Side-chain swaps in a minibinder against addiction module toxin RelE

The target is addiction module toxin RelE, with the sequence: MRVIAKKTLRQFWERFPDAEDALKSWHAETEAAAWQTPAEVKAQFHSASIVKDSRVVFNICGNKYRLVVKISYKNGIVLIRFVGTHKEYDAVDVEVV

The starting binder has the sequence: NLYLEMRRAAKVLYLRIARQYFDSGRMSKEVYETFVDALRSFFADDDYSLAEVTKFFLEFLKRTVKQ

All structures and binding outcomes described here are computed predictions, and none has been measured in an experiment.

In trial 1, the binder carrying D37E forms a predicted interaction with the target that roughly matches that of the starting design. D37, in binder helix 2, makes salt bridges with target K70 and R81, both on strands. The glutamate cannot be placed reliably, but it retains the negative charge, which may be why it is tolerated. The swap is not kept.

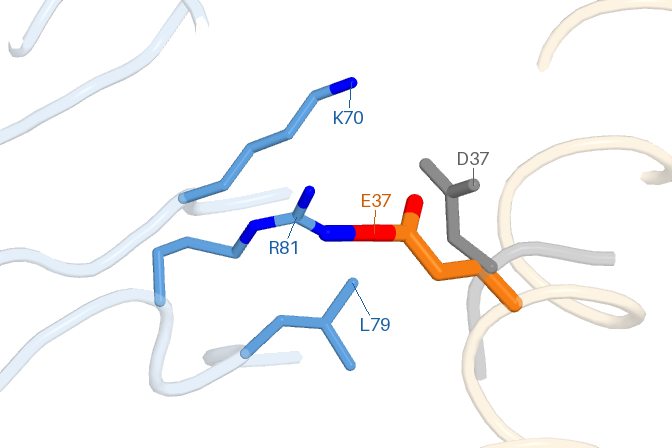
The binder's D37E swap is shown with the old side chain in gray, the new one in orange, and target K70, L79 and R81 in blue. These views use one predicted model apiece and draw its polar contacts as dashes; some don't hold up in repeat predictions, and the text doesn't count them.

Bearing the R16K swap of trial 2, the binder is predicted to bind with essentially unchanged strength. Position 16 lies in binder helix 1, and neither arginine nor lysine makes a lasting contact with the target from there. R16 is retained.

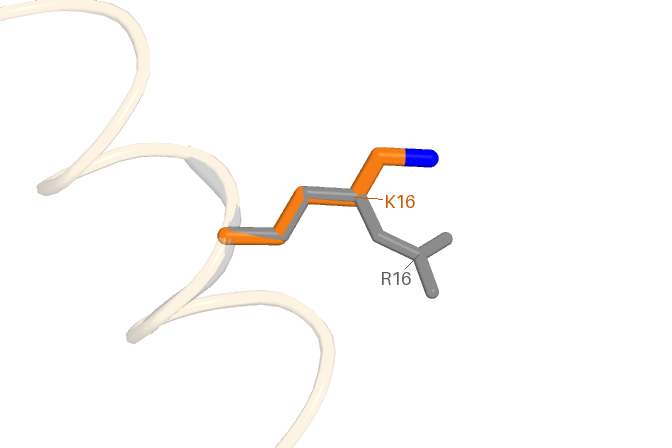
The R16K swap is shown, with no target residue near enough to draw.

As a variant of the starting design, N1S in trial 3 is expected to be about as effective a binder. Neither side chain holds a contact with the target from the binder's N-terminal loop. Elsewhere, binder F56 stops resting against target I4, at no evident cost. The starting design remains the best design so far.

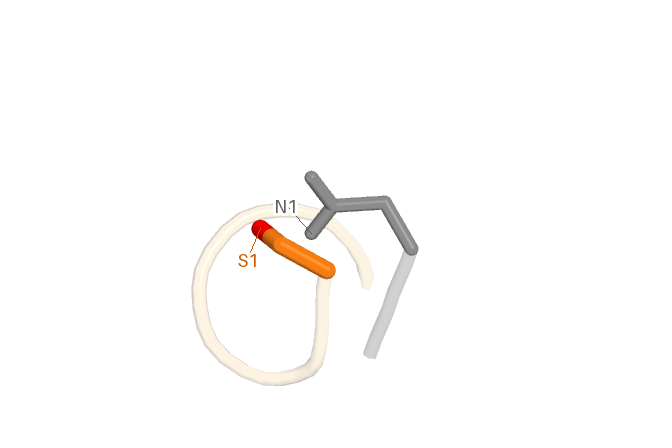
The N1S swap is shown, with no target residue within drawing range.

Carrying S28W in trial 4, the binder forms a weaker predicted interaction than the best design so far. S28 sits in the loop before binder helix 2 and only grazes target K74. The position of the tryptophan is uncertain, so a poor fit of its bulky ring beside that lysine is only an inference. The swap is dropped.

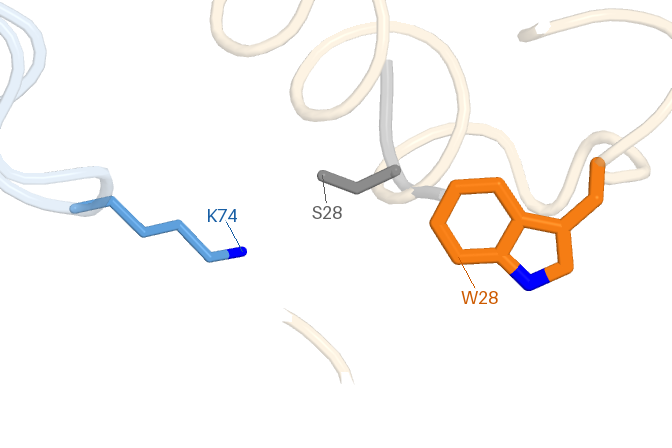
S28W is laid onto the earlier design's pose, beside target K74.

Bearing the paired swaps F56I/R63L in trial 5, the binder is predicted to bind less strongly. Both positions are in binder helix 3, where F56 lies against the hydrophobic strand residues I4 and I77 of the target and R63 brushes target N75. Neither replacement is placed with confidence. Isoleucine may cover the hydrophobic patch less fully than the aromatic ring, but the effects of the two swaps cannot be separated, and neither is kept.

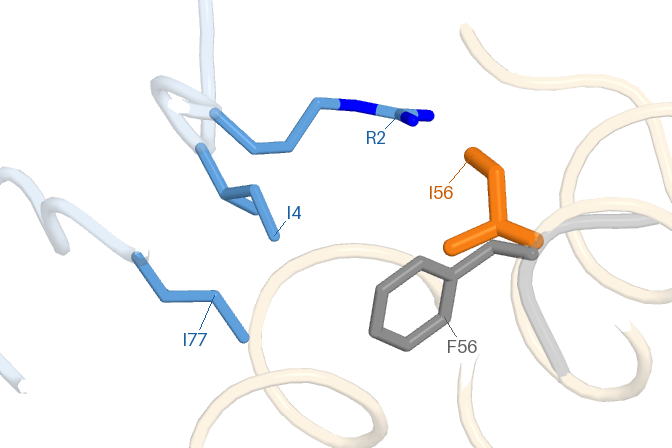
F56I is laid onto the earlier design's pose, with target R2, I4 and I77.

As a variant of the best design so far, D45W in trial 6 is a weaker predicted binder. D45, in the loop between binder helices 2 and 3, nestles against target A5 and K7 and hydrogen bonds to the backbone of target K6 and K7. These lysines begin a helix, where exposed backbone NH groups generally welcome a carboxylate. Tryptophan, whose placement is unresolved, cannot accept such bonds through its side chain, which plausibly explains the loss. D45 stays.

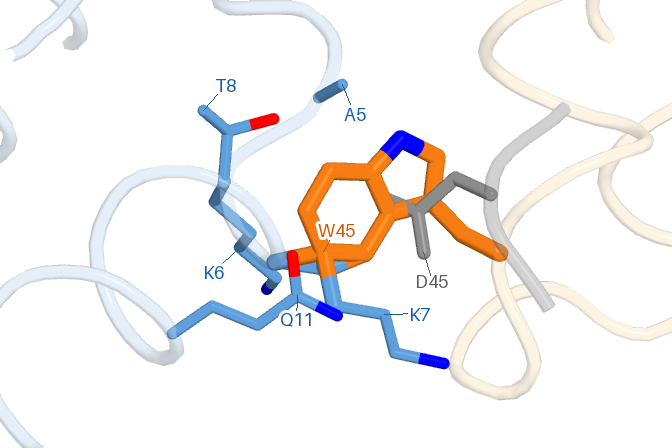
D45W is shown with target A5, K6, K7, T8 and Q11.

Carrying D45Y in trial 7, the binder forms a weaker modelled interaction than the best design so far. No dependable contacts emerge for the tyrosine. Its hydroxyl can hydrogen bond, but it is neutral and sits at the far end of a large ring, so it probably cannot reproduce the close fit of aspartate to the target backbone. The swap is set aside.

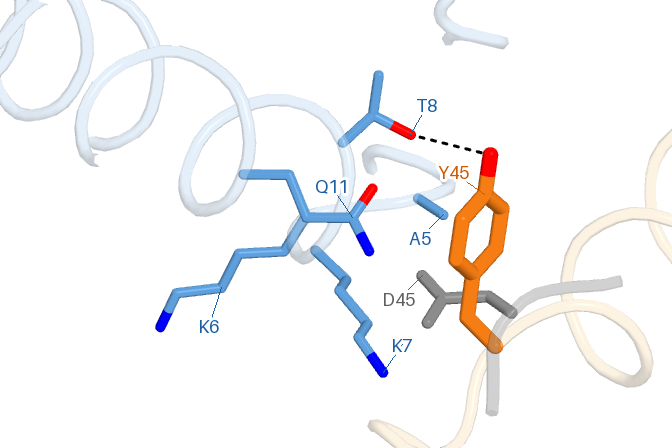
D45Y is shown alongside target A5, K6, K7, T8 and Q11.

Bearing D37E/A38S in trial 8, the binder is computed to bind with about the same strength. In binder helix 2, D37 pairs with target K70 and R81, while A38 lightly contacts target I4 and L79. The geometry of both new side chains is uncertain. The pair preserves an acid at position 37 and a small residue at 38, which may account for the tolerance. Neither swap is carried forward.

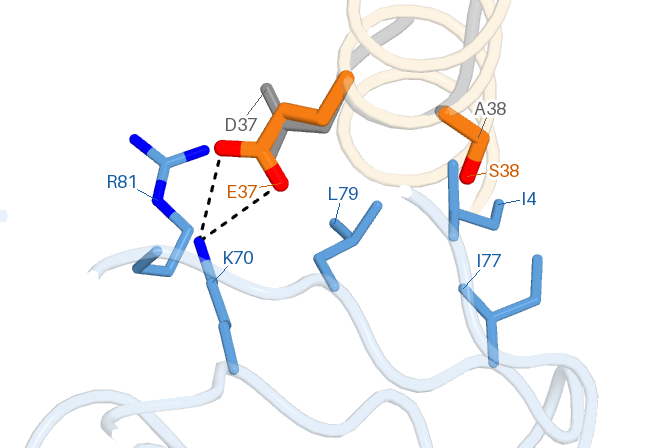
D37E/A38S is shown with target I4, K70, I77, L79 and R81.

As a variant of the best design so far, D45Q in trial 9 is expected to be a weaker binder. Glutamine is polar but longer than aspartate and uncharged, and whether it reaches the backbone of target K6 and K7 is unresolved. Taken with the tryptophan and tyrosine results, this suggests that the site prefers a short, negatively charged side chain, although length and charge are not tested separately. D45 is again retained.

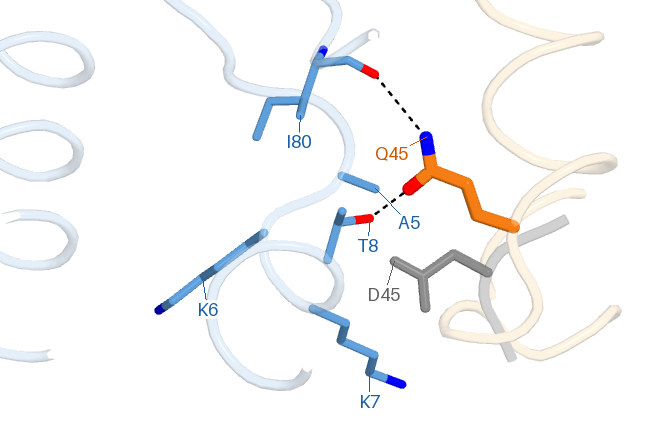
D45Q is shown with target A5, K6, K7, T8 and I80.

Carrying D37V in trial 10, the binder forms a weaker predicted interaction than the best design so far. The valine has no well-defined placement, and its nonpolar side chain cannot make the salt bridges that aspartate makes with target K70 and R81. Since glutamate is tolerated here, loss of the charge is the likely cause. The starting design is still the best design so far.

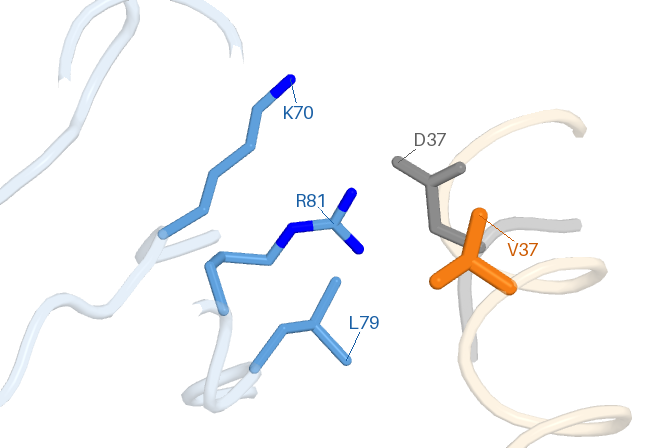
D37V is shown with target K70, L79 and R81.

Bearing the V31S swap of trial 11, the binder is predicted to bind more strongly. V31, early in binder helix 2, leans on target K74, whereas serine hydrogen bonds to the neighbouring target N75. Binder S28 also gains a hydrogen bond to target K74. A small hydroxyl side chain appears to suit this polar, helical part of the target, and it may leave the lysine room to approach the binder's loop. V31S is kept, giving a new best design so far.

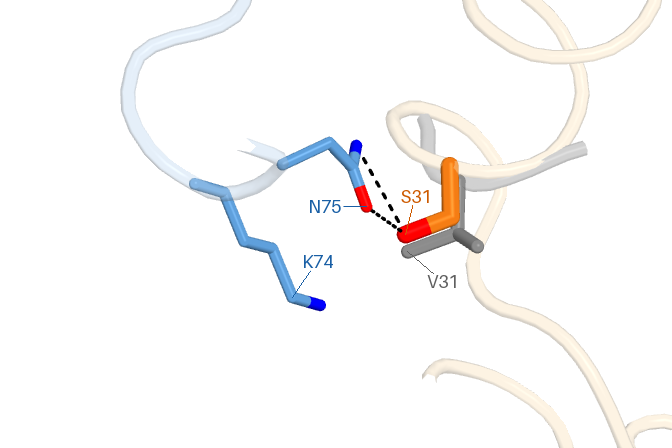
V31S is shown with target K74 and N75.

As a variant of the V31S design, S28D in trial 12 is a stronger predicted binder. The hydrogen bond from binder S28 to target K74 becomes a salt bridge. The gain probably comes from adding charge complementarity to an existing polar contact. The best design so far now carries S28D/V31S.

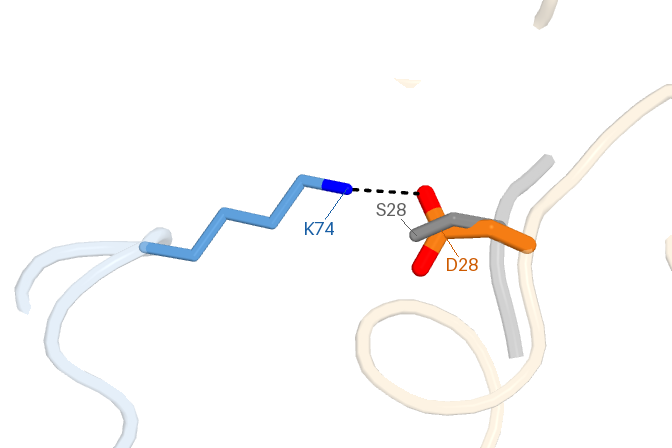
S28D is shown with target K74.

Carrying D28I in trial 13, the binder forms a weaker computed interaction than the best design so far. Isoleucine still lies against target K74, but the salt bridge is gone, and binder E30 loses its hydrogen bond to target S72. Together with the earlier tryptophan result, this suggests that nonpolar bulk at position 28 is a poor substitute for a polar partner to the lysine. D28 stays.

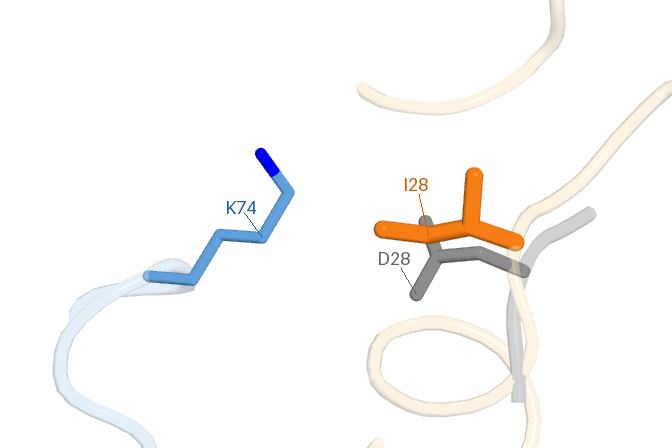
D28I is shown beside target K74.

Bearing the Y48K swap of trial 14, the binder is expected to bind less strongly. Y48, in the loop before binder helix 3, rests on target A5 and K6 and hydrogen bonds to the K6 backbone, whereas lysine makes no persistent contact. Binder D45 also loses its contact with target A5 and its bond to the backbone of target K7. The tyrosine may therefore help seat the whole loop, and a positive charge is probably unwelcome beside the target's lysines. The swap is dropped.

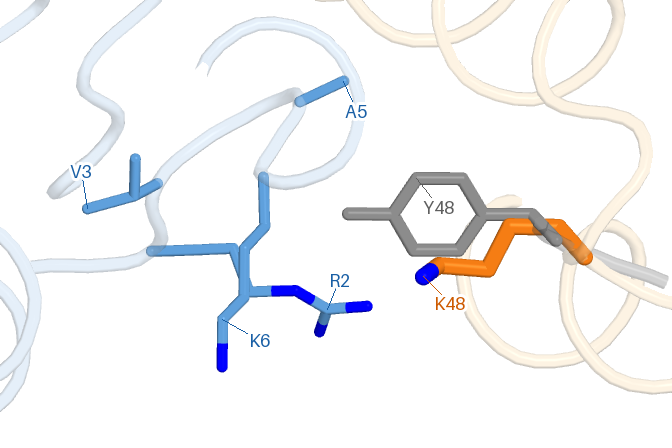
Y48K is shown with target R2, V3, A5 and K6.

As a variant of the best design so far, A38R in trial 15 is predicted to be a far weaker binder. A38 makes only glancing contact with target I4 and L79, and the arginine cannot be located with confidence. Given that serine is tolerated alongside D37E, a reasonable inference is that this position suits a small residue and cannot accommodate a long, charged one against the hydrophobic strands. A38 is retained.

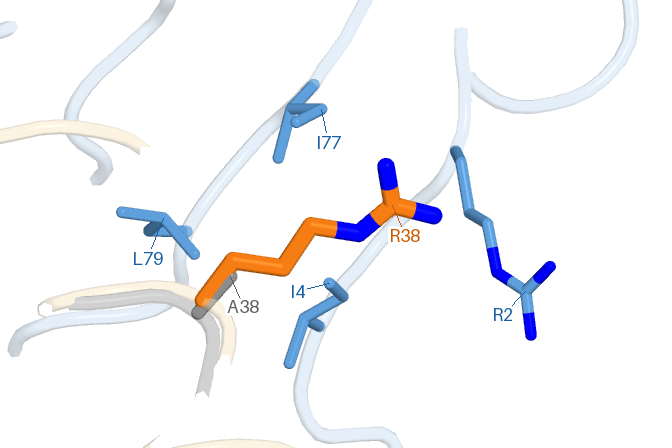
A38R is shown with target R2, I4, I77 and L79.

Carrying F35L/F42M in trial 16, the binder forms a far stronger predicted interaction than the best design so far. Both positions lie in binder helix 2. Residue 35 has no stable target contact before or after, and M42 sits against target I4 as F42 does. Elsewhere, binder E52 gains a salt bridge with target K6, while binder E30 no longer rests on target K74. Replacing two rigid rings may let the helices settle differently, but the direct contacts do not explain so large a gain, and neither swap can be credited alone. Both are kept.

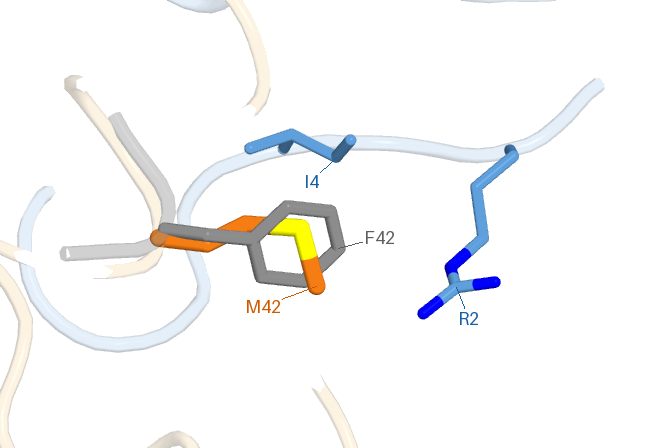
F42M is shown with target R2 and I4.

The best design overall carries S28D/V31S/F35L/F42M. It is predicted to bind far more strongly than the starting design, and its interface is modelled with confidence.

Its sequence is: NLYLEMRRAAKVLYLRIARQYFDSGRMDKESYETLVDALRSMFADDDYSLAEVTKFFLEFLKRTVKQ

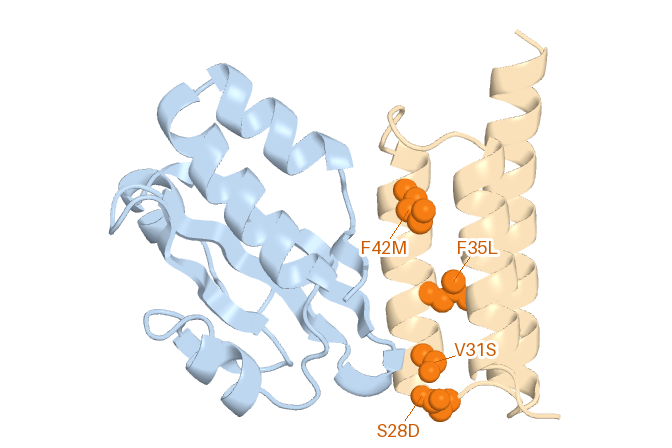
The final complex is shown with the target in pale blue, the binder in pale orange, and the side chains that differ from the start as orange spheres.

Against RelE, the predictions favor a binder that covers a hydrophobic strand patch and meets the surrounding basic residues with acids. Binder M42 and F56 cover target I4, while binder T34, F56 and F60 contact target I77. Leucine at 35 and methionine at 42 are favored as a pair, and position 38 appears to need a small side chain. At the target helix that begins with K6, the predictions favor aspartate at binder position 45 and tyrosine at 48, both bonded to the target backbone. Nearby, binder D46, D47 and E52 pair with target K7, R10 and K6, respectively, although no swap tests them. The predictions also favor an acid at binder position 37 facing target R81, aspartate at 28 facing target K74, and serine at 31 facing target N75. They disfavor bulky nonpolar residues at 28, loss of the acid at 37 or 45, arginine at 38, lysine at 48, and the combined swap F56I/R63L.